# Side-chain swaps in a nanobody against a streptococcal DUF1934 protein

Target, a DUF1934 domain-containing protein from Streptococcus: MKLQLTNHIRFGDETEIIQEIHDCEWREKGGYQYLIYQNTDKEKVVIKYNETELTMSRFSNPQSIMKFFAGKKVLIALPTPMGVQQFLTDTSHYHLDCSCQKLDLHYHLLQAQTEMLFASYHLELSWD

Starting nanobody (both chains numbered sequentially): EVQLQASGGGFVQPGGSLRLSCAASGATGLIIAMGWFRQAPGKEREFVSAILTAESSDHYYADSVKGRFTISRDNSKNTVYLQMNSLRAEDTATYYCAWLRLGSLGSFSLYWGQGTQVTVSS

Modelled complex:
Amino acid sequence: MKLQLTNHIRFGDETEIIQEIHDCEWREKGGYQYLIYQNTDKEKVVIKYNETELTMSRFSNPQSIMKFFAGKKVLIALPTPMGVQQFLTDTSHYHLDCSCQKLDLHYHLLQAQTEMLFASYHLELSWD
Amino acid sequence: EVQLQASGGGFVQPGGSLRLSCAASGATGLIIAMGWFRQAPGKEREFVSAILTAESSDHYYADSVKGRFTISRDNSKNTVYLQMNSLRAEDTATYYCAWLRLGSLGSFSLYWGQGTQVTVSS
């Protein structure tokens, strides 16, 4: 099974399109679906999702977890060399098409204390 | 792939100064910070200093180096510098530069360069 990830990212005045294709495993358990793959750094990545939420766990050292909920701001903590930094994911668009095996996710990453914009994302996932 | 090369290390007496530089080659998009880490023999790698690439260019320092070390970068975003003043024996370590990159889902990744040795001894 192949996972295709395309993300249009805006950070300050910079914009970038990231495209990734990974061999992945798909699983279903407990009302959630899972996409499991290894990234280019040979780290395990688990994308856990349903119709309203998505959690990405990257098994780096330390572990990195991104969490999204449709139409809501979600507090997350990201490890950095300068300490753990708190952000909000602010999800404006979340669309899962199970028949086409596609997921569209639009979100902002905001600084938690100020809610100032850090970066903007238009993420598309497809698997077949 | 980004490749990082640190240079400027050497042997210096206590109280002396050194300036490290780190140059990058390859793709540099989505870099949000550049910085320095060090590792002494038998110890864990530790944070030294970082500078953000955003317009504010905020500077960060470990408590152990504040007031003695100064981080800077050039306008091209391809080189970061560490000016080390008032060096002490405990500053002896291999110094590594690192770039903090924004990942595809908003998490962060570090890219490491080859180290440069700094030795502070009388």

Nothing was measured in a lab: every structure was predicted, and every effect was judged by a computed interface score.

## 1. G103L

G103L in CDR3 left the score essentially unchanged. The glycine had only grazed target I9, whereas leucine packed against target R58. That added contact brought no net benefit, and the starting design remained the incumbent.

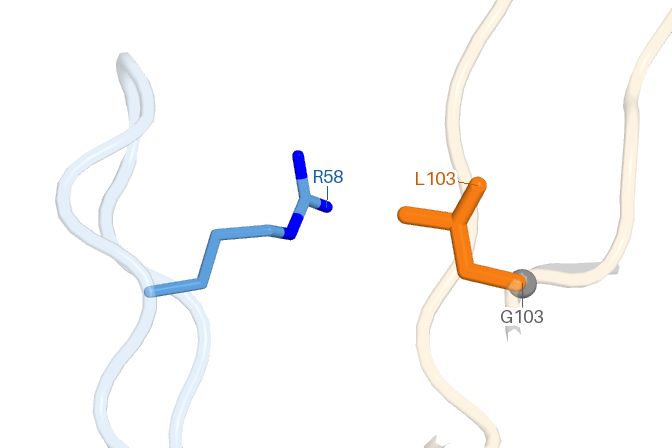
G103L beside target R58, with the old side chain gray, the new one orange and target residues blue. Only one of the repeated predictions is pictured each time, with dashes for its possible hydrogen bonds; the text counts only contacts that most of the models share.

## 2. G29D/L30F/G103D

G29D/L30F/G103D was computed to be neutral. In CDR1, D29 found no lasting partner, and F30 kept the leucine's contact with target E16 but not I9. In CDR3, D103 formed a salt bridge with target R58, while binder S107 lost its hydrogen bond to that arginine, perhaps cancelling the gain.

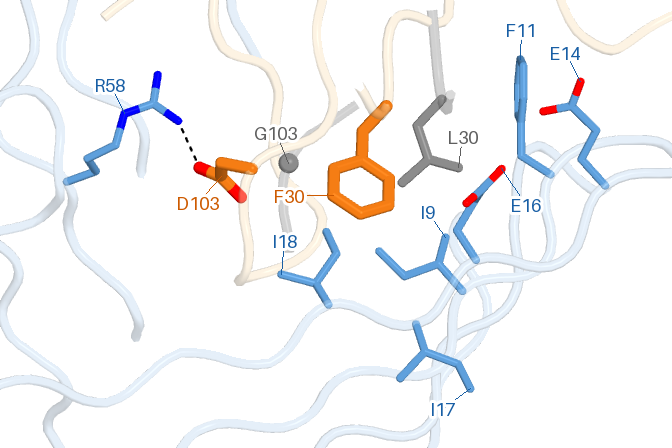
L30F and G103D with target I9, E16 and R58.

## 3. L100K/S109H

The CDR3 pair L100K/S109H was inferior by the score. L100 had packed against target P81, and S109 had brushed target R58. Charge beside the proline may have been unwelcome, but the model could not place this design reliably, so the cause remained uncertain.

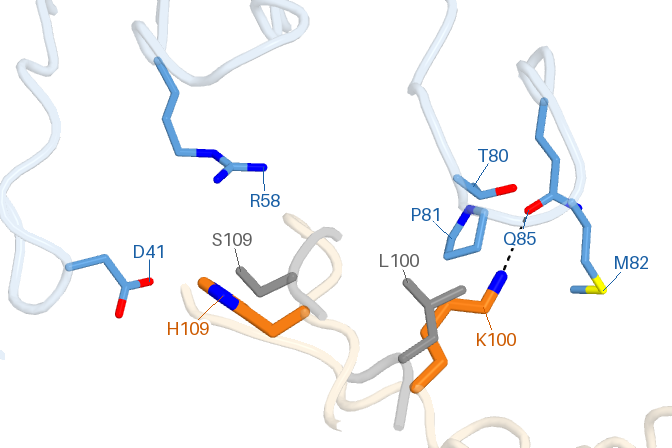
L100K and S109H near target R58, T80 and P81.

## 4. I32E/A50V/F108D

The predicted effect of I32E/A50V/F108D was strongly negative, and no dependable binding geometry emerged. I32 in CDR1 had touched target F11 and F118, A50 in CDR2 target M82, and F108 in CDR3 target L78, T80, F87 and F118. Placing two carboxylates against largely nonpolar surfaces was plausibly costly, though no swap was tested alone.

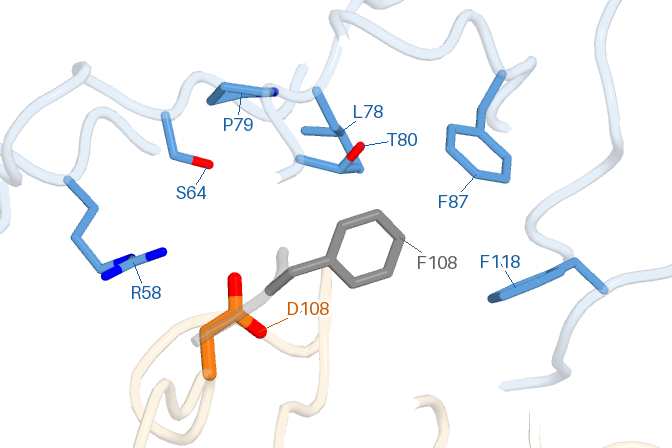
F108D, overlaid on the earlier design's pose, with target L78, T80, F87 and F118.

## 5. S104A/F108P

S104A/F108P, both in CDR3, scored level with the incumbent. A104 preserved the backbone hydrogen bond to target N7 and packing on I18, and also reached E20. P108 retained a backbone bond to target R58 but none of the phenylalanine's packing, suggesting that the aromatic ring was dispensable.

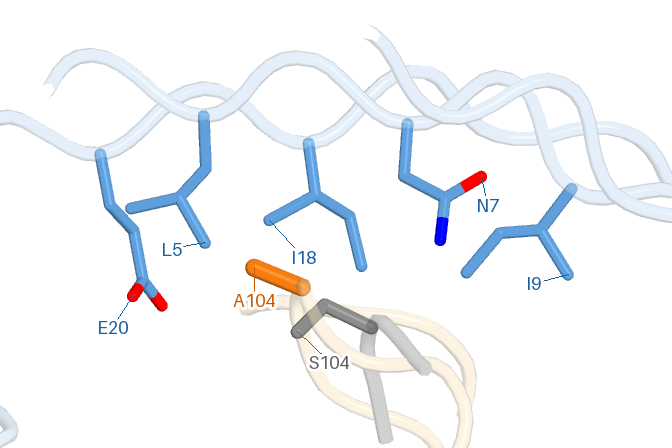
S104A among target N7, I18 and E20.

## 6. L30M/I32K/L105K

L30M/I32K/L105K was computed to be highly unfavorable. In CDR1, L30 had rested on target I9 and E16, and I32 on F11 and F118. L105 in CDR3 had rested on target M56 and L123. Two new charges at greasy sites might explain the loss, but without a trustworthy pose it could not be traced to any one swap.

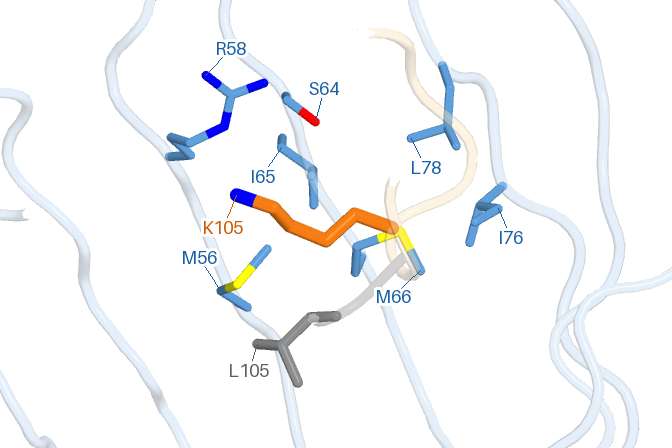
L105K, superimposed on the earlier design's pose, near target M56, R58 and M66.

## 7. S109A

S109A in CDR3 made no appreciable difference to the score. Serine and alanine both merely skimmed target R58, so the hydroxyl apparently contributed little. The starting design was still the incumbent.

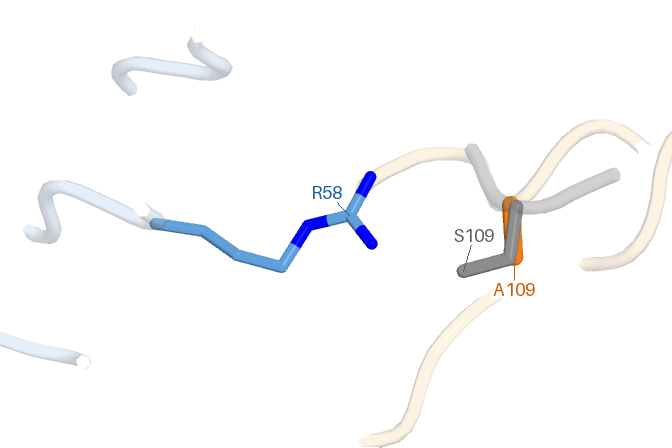
S109A next to target R58.

## 8. F108Q

F108Q was far superior by the score and became the incumbent. This CDR3 position gave up its nonpolar packing and its backbone bond to target R58, and the glutamine hydrogen-bonded to the backbone of target P79.

The nanobody also shifted. Binder L30 moved from target I9 and E16 onto F11 and F118, and binder I32 gained a backbone hydrogen bond to target Q85. The benefit may have come from this reseating as much as from the glutamine's own bond.

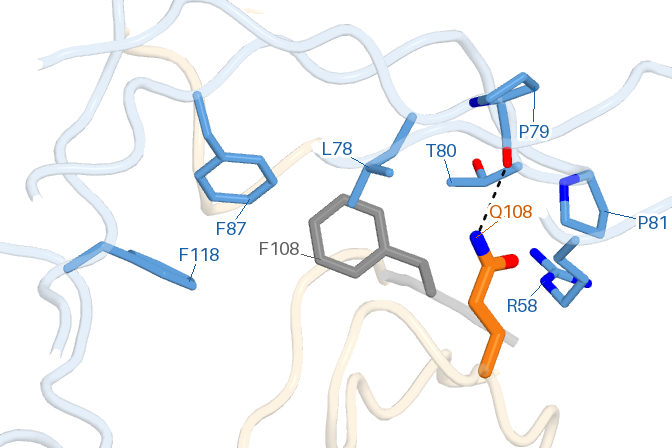
F108Q with target R58, L78, P79, T80 and F87.

## 9. I31F/L100F/S104L

I31F/L100F/S104L had a large negative predicted effect. F31 in CDR1 made no stable contact. In CDR3, F100 added target P81 to the existing T80 contact, while L104 spread over target L5, N7, I18 and E20 but lost the serine's hydrogen bond to N7. The extra packing may not have repaid that loss, though the three swaps were not separated.

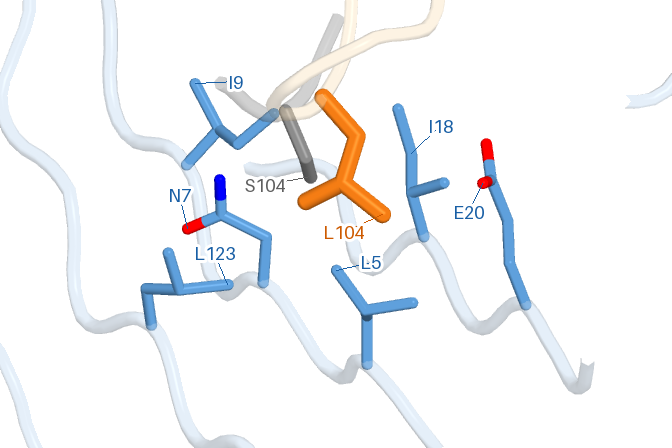
S104L against target L5, N7, I18 and E20.

## 10. L105K/L110I

The CDR3 design L105K/L110I tied with the incumbent on score and was not kept. Like the leucine, K105 packed on target M56 and L123. It traded F68 for L5 and formed a salt bridge with target E20. Position 110 stayed peripheral, near target M82.

Lysine's long hydrocarbon stem could apparently stand in for leucine when its charge found a partner. Design 6, built on a different incumbent, therefore did not establish a ban on lysine here.

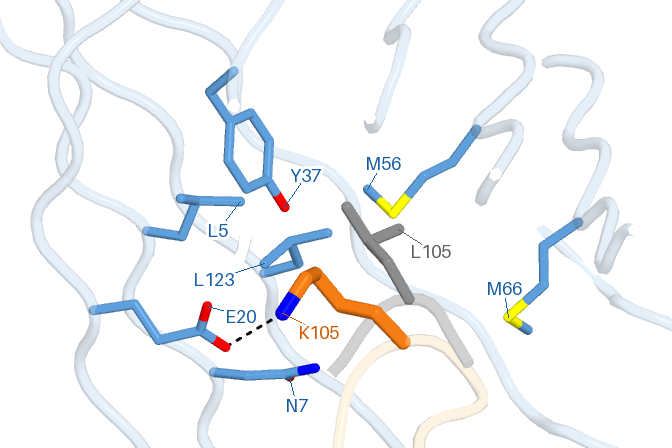
L105K with target L5, E20, M56 and L123.

## 11. I32L/T53D/Q108Y

I32L/T53D/Q108Y was computed to be unfavorable. L32 in CDR1 added packing on target F87 but lost the backbone bond to Q85, and D53 in CDR2 hardly reached the target. Y108 in CDR3 lay on target T80 and P81 without the glutamine's bond to P79. Packing had again replaced hydrogen bonds, a possible reason for the decline.

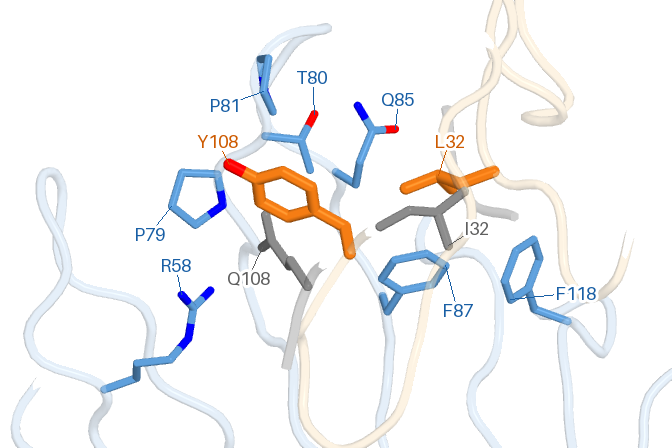
I32L and Q108Y near target P79, T80, P81, Q85 and F87.

## 12. A33R/S107R

The predicted effect of A33R/S107R was positive, and both swaps were carried forward. In CDR1, alanine had simply touched target M82, whereas R33 hydrogen-bonded to target Q85 and to the backbone of M82 and V84. In CDR3, serine had scarcely met target E20, whereas R107 formed a hydrogen bond to target T40 and a salt bridge with D41.

Both long side chains reached polar partners that their short predecessors had missed. Together they seemed to outweigh losses elsewhere, including binder I32's backbone bond to target Q85.

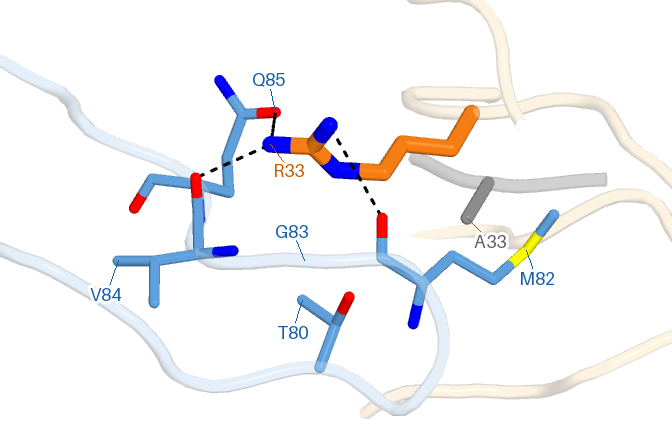
A33R along target M82, G83, V84 and Q85.

## 13. G29R/E55D/D58K

G29R/E55D/D58K was superior by the score and took over as the incumbent. Where glycine had only grazed target F11, R29 in CDR1 packed against it and formed a salt bridge with target E14. The binder's CDR2 residues D55 and K58 made little or no contact. R29 was thus the likeliest contributor, although the CDR2 swaps, including a charge reversal, could have helped indirectly.

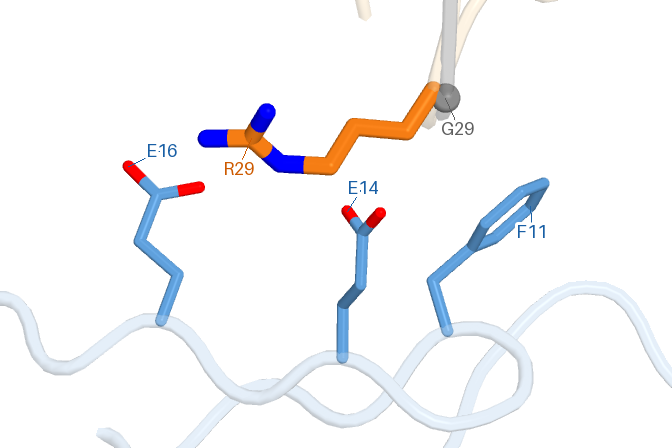
G29R facing target F11, E14 and E16.

## 14. L52V

L52V in CDR2 was neutral by the score and was not adopted. Leucine had been at the fringe of target Q85, and the shorter valine lost steady contact altogether, suggesting that this position carried little of the interface.

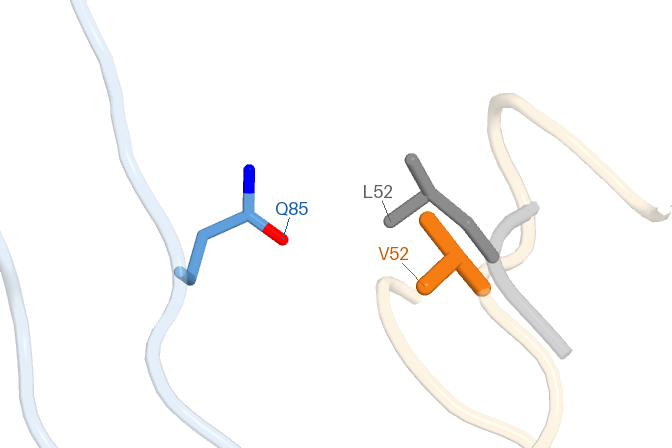
L52V near target Q85.

## 15. R29S/A54L/R107S

R29S/A54L/R107S was markedly inferior by the score. The salt bridges from binder positions 29 and 107 to target E14 and D41 both disappeared, though S29 hydrogen-bonded to target E16. In CDR2, L54 packed on target F11 and F118, whereas alanine had touched Q111. The pose shifted, and binder L30 lost those same two phenylalanines. Missing charge pairs, competition from L54, or both could have been responsible.

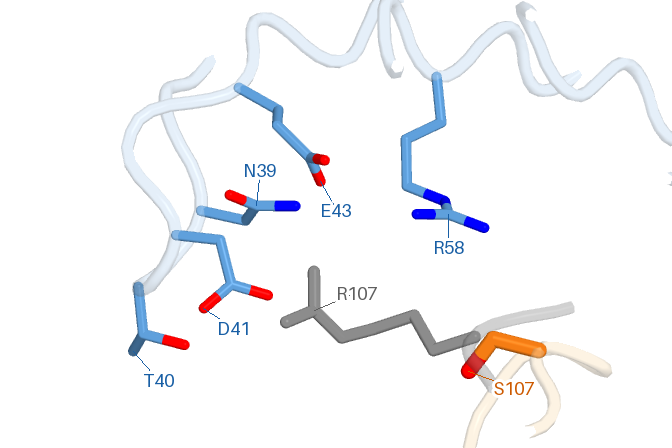
R107S with target T40, D41 and R58.

## 16. G106R

G106R alone was computed to be strongly unfavorable. This CDR3 glycine had made a backbone hydrogen bond to target R58. Arginine instead hydrogen-bonded to target S64 and packed on M66 and L78, while neighboring binder R107 lost its packing on R58. Glycine's small size and flexibility probably let the loop lie close against that target residue.

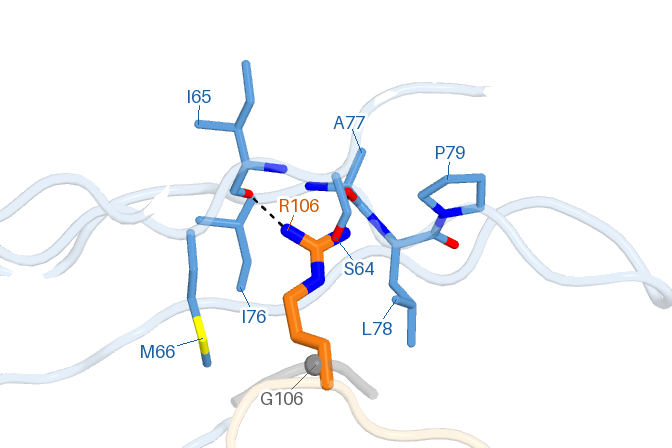
G106R beside target S64, M66 and L78.

## 17. R33F

For R33F in CDR1, the predicted effect was sharply negative. Phenylalanine packed on target T80, M82 and Q85 but could not replace arginine's hydrogen bonds to Q85 and the backbone of M82 and V84. As a lone swap, it suggested that this site rewarded hydrogen-bond donors over mere bulk.

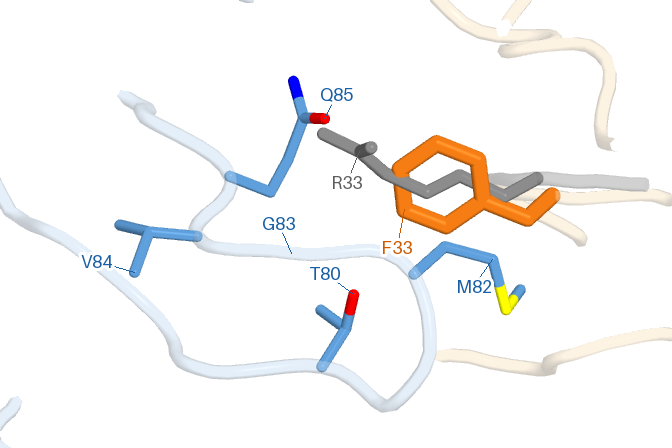
R33F against target T80, M82, V84 and Q85.

## The resulting nanobody and the target's preferences

Design 13 was the best overall, carrying G29R/A33R/E55D/D58K/S107R/F108Q. It was far superior to the start by the score, with a confidently predicted interface.

Final sequence: EVQLQASGGGFVQPGGSLRLSCAASGATRLIIRMGWFRQAPGKEREFVSAILTADSSKHYYADSVKGRFTISRDNSKNTVYLQMNSLRAEDTATYYCAWLRLGSLGRQSLYWGQGTQVTVSS

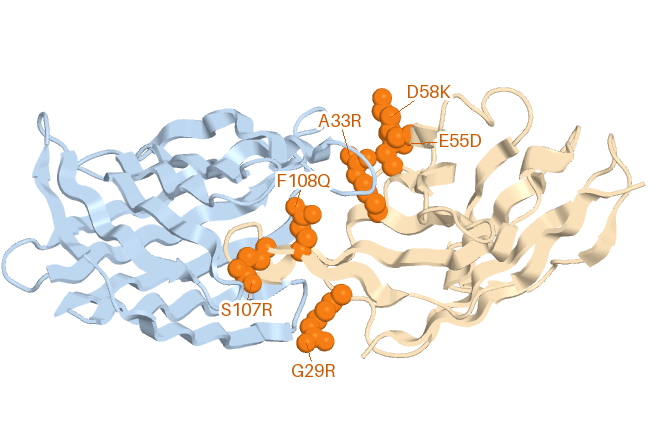
The final complex, with the target pale blue, the binder pale orange and side chains that differ from the start as orange spheres.

The predictions favored a nonpolar core held by well-placed polar contacts. Binder L30, I32 and L102 covered the target patch formed by F11, F87 and F118. Binder L105 sat on target M56 and L123, although a charge-paired lysine was tolerated there. Binder F37, F47, A50, L100 and L110 enclosed the target's T80–M82 loop.

Single swaps gave the clearest support to three binder residues: glutamine at 108 for the backbone of target P79, arginine at 33 for target M82, V84 and Q85, and glycine at 106 against target R58. Combined swaps also favored arginines at 29 and 107, opposite target E14 and D41, and a small residue at 104 that kept a hydrogen bond to target N7.

The predictions argued against bulk at binder position 106, an aromatic ring at 33 and, less certainly, charge at 32 or 100. Binder positions 52, 103 and 109 offered little with the swaps tried. Above all, they discouraged giving up a well-placed hydrogen bond simply to gain more packing.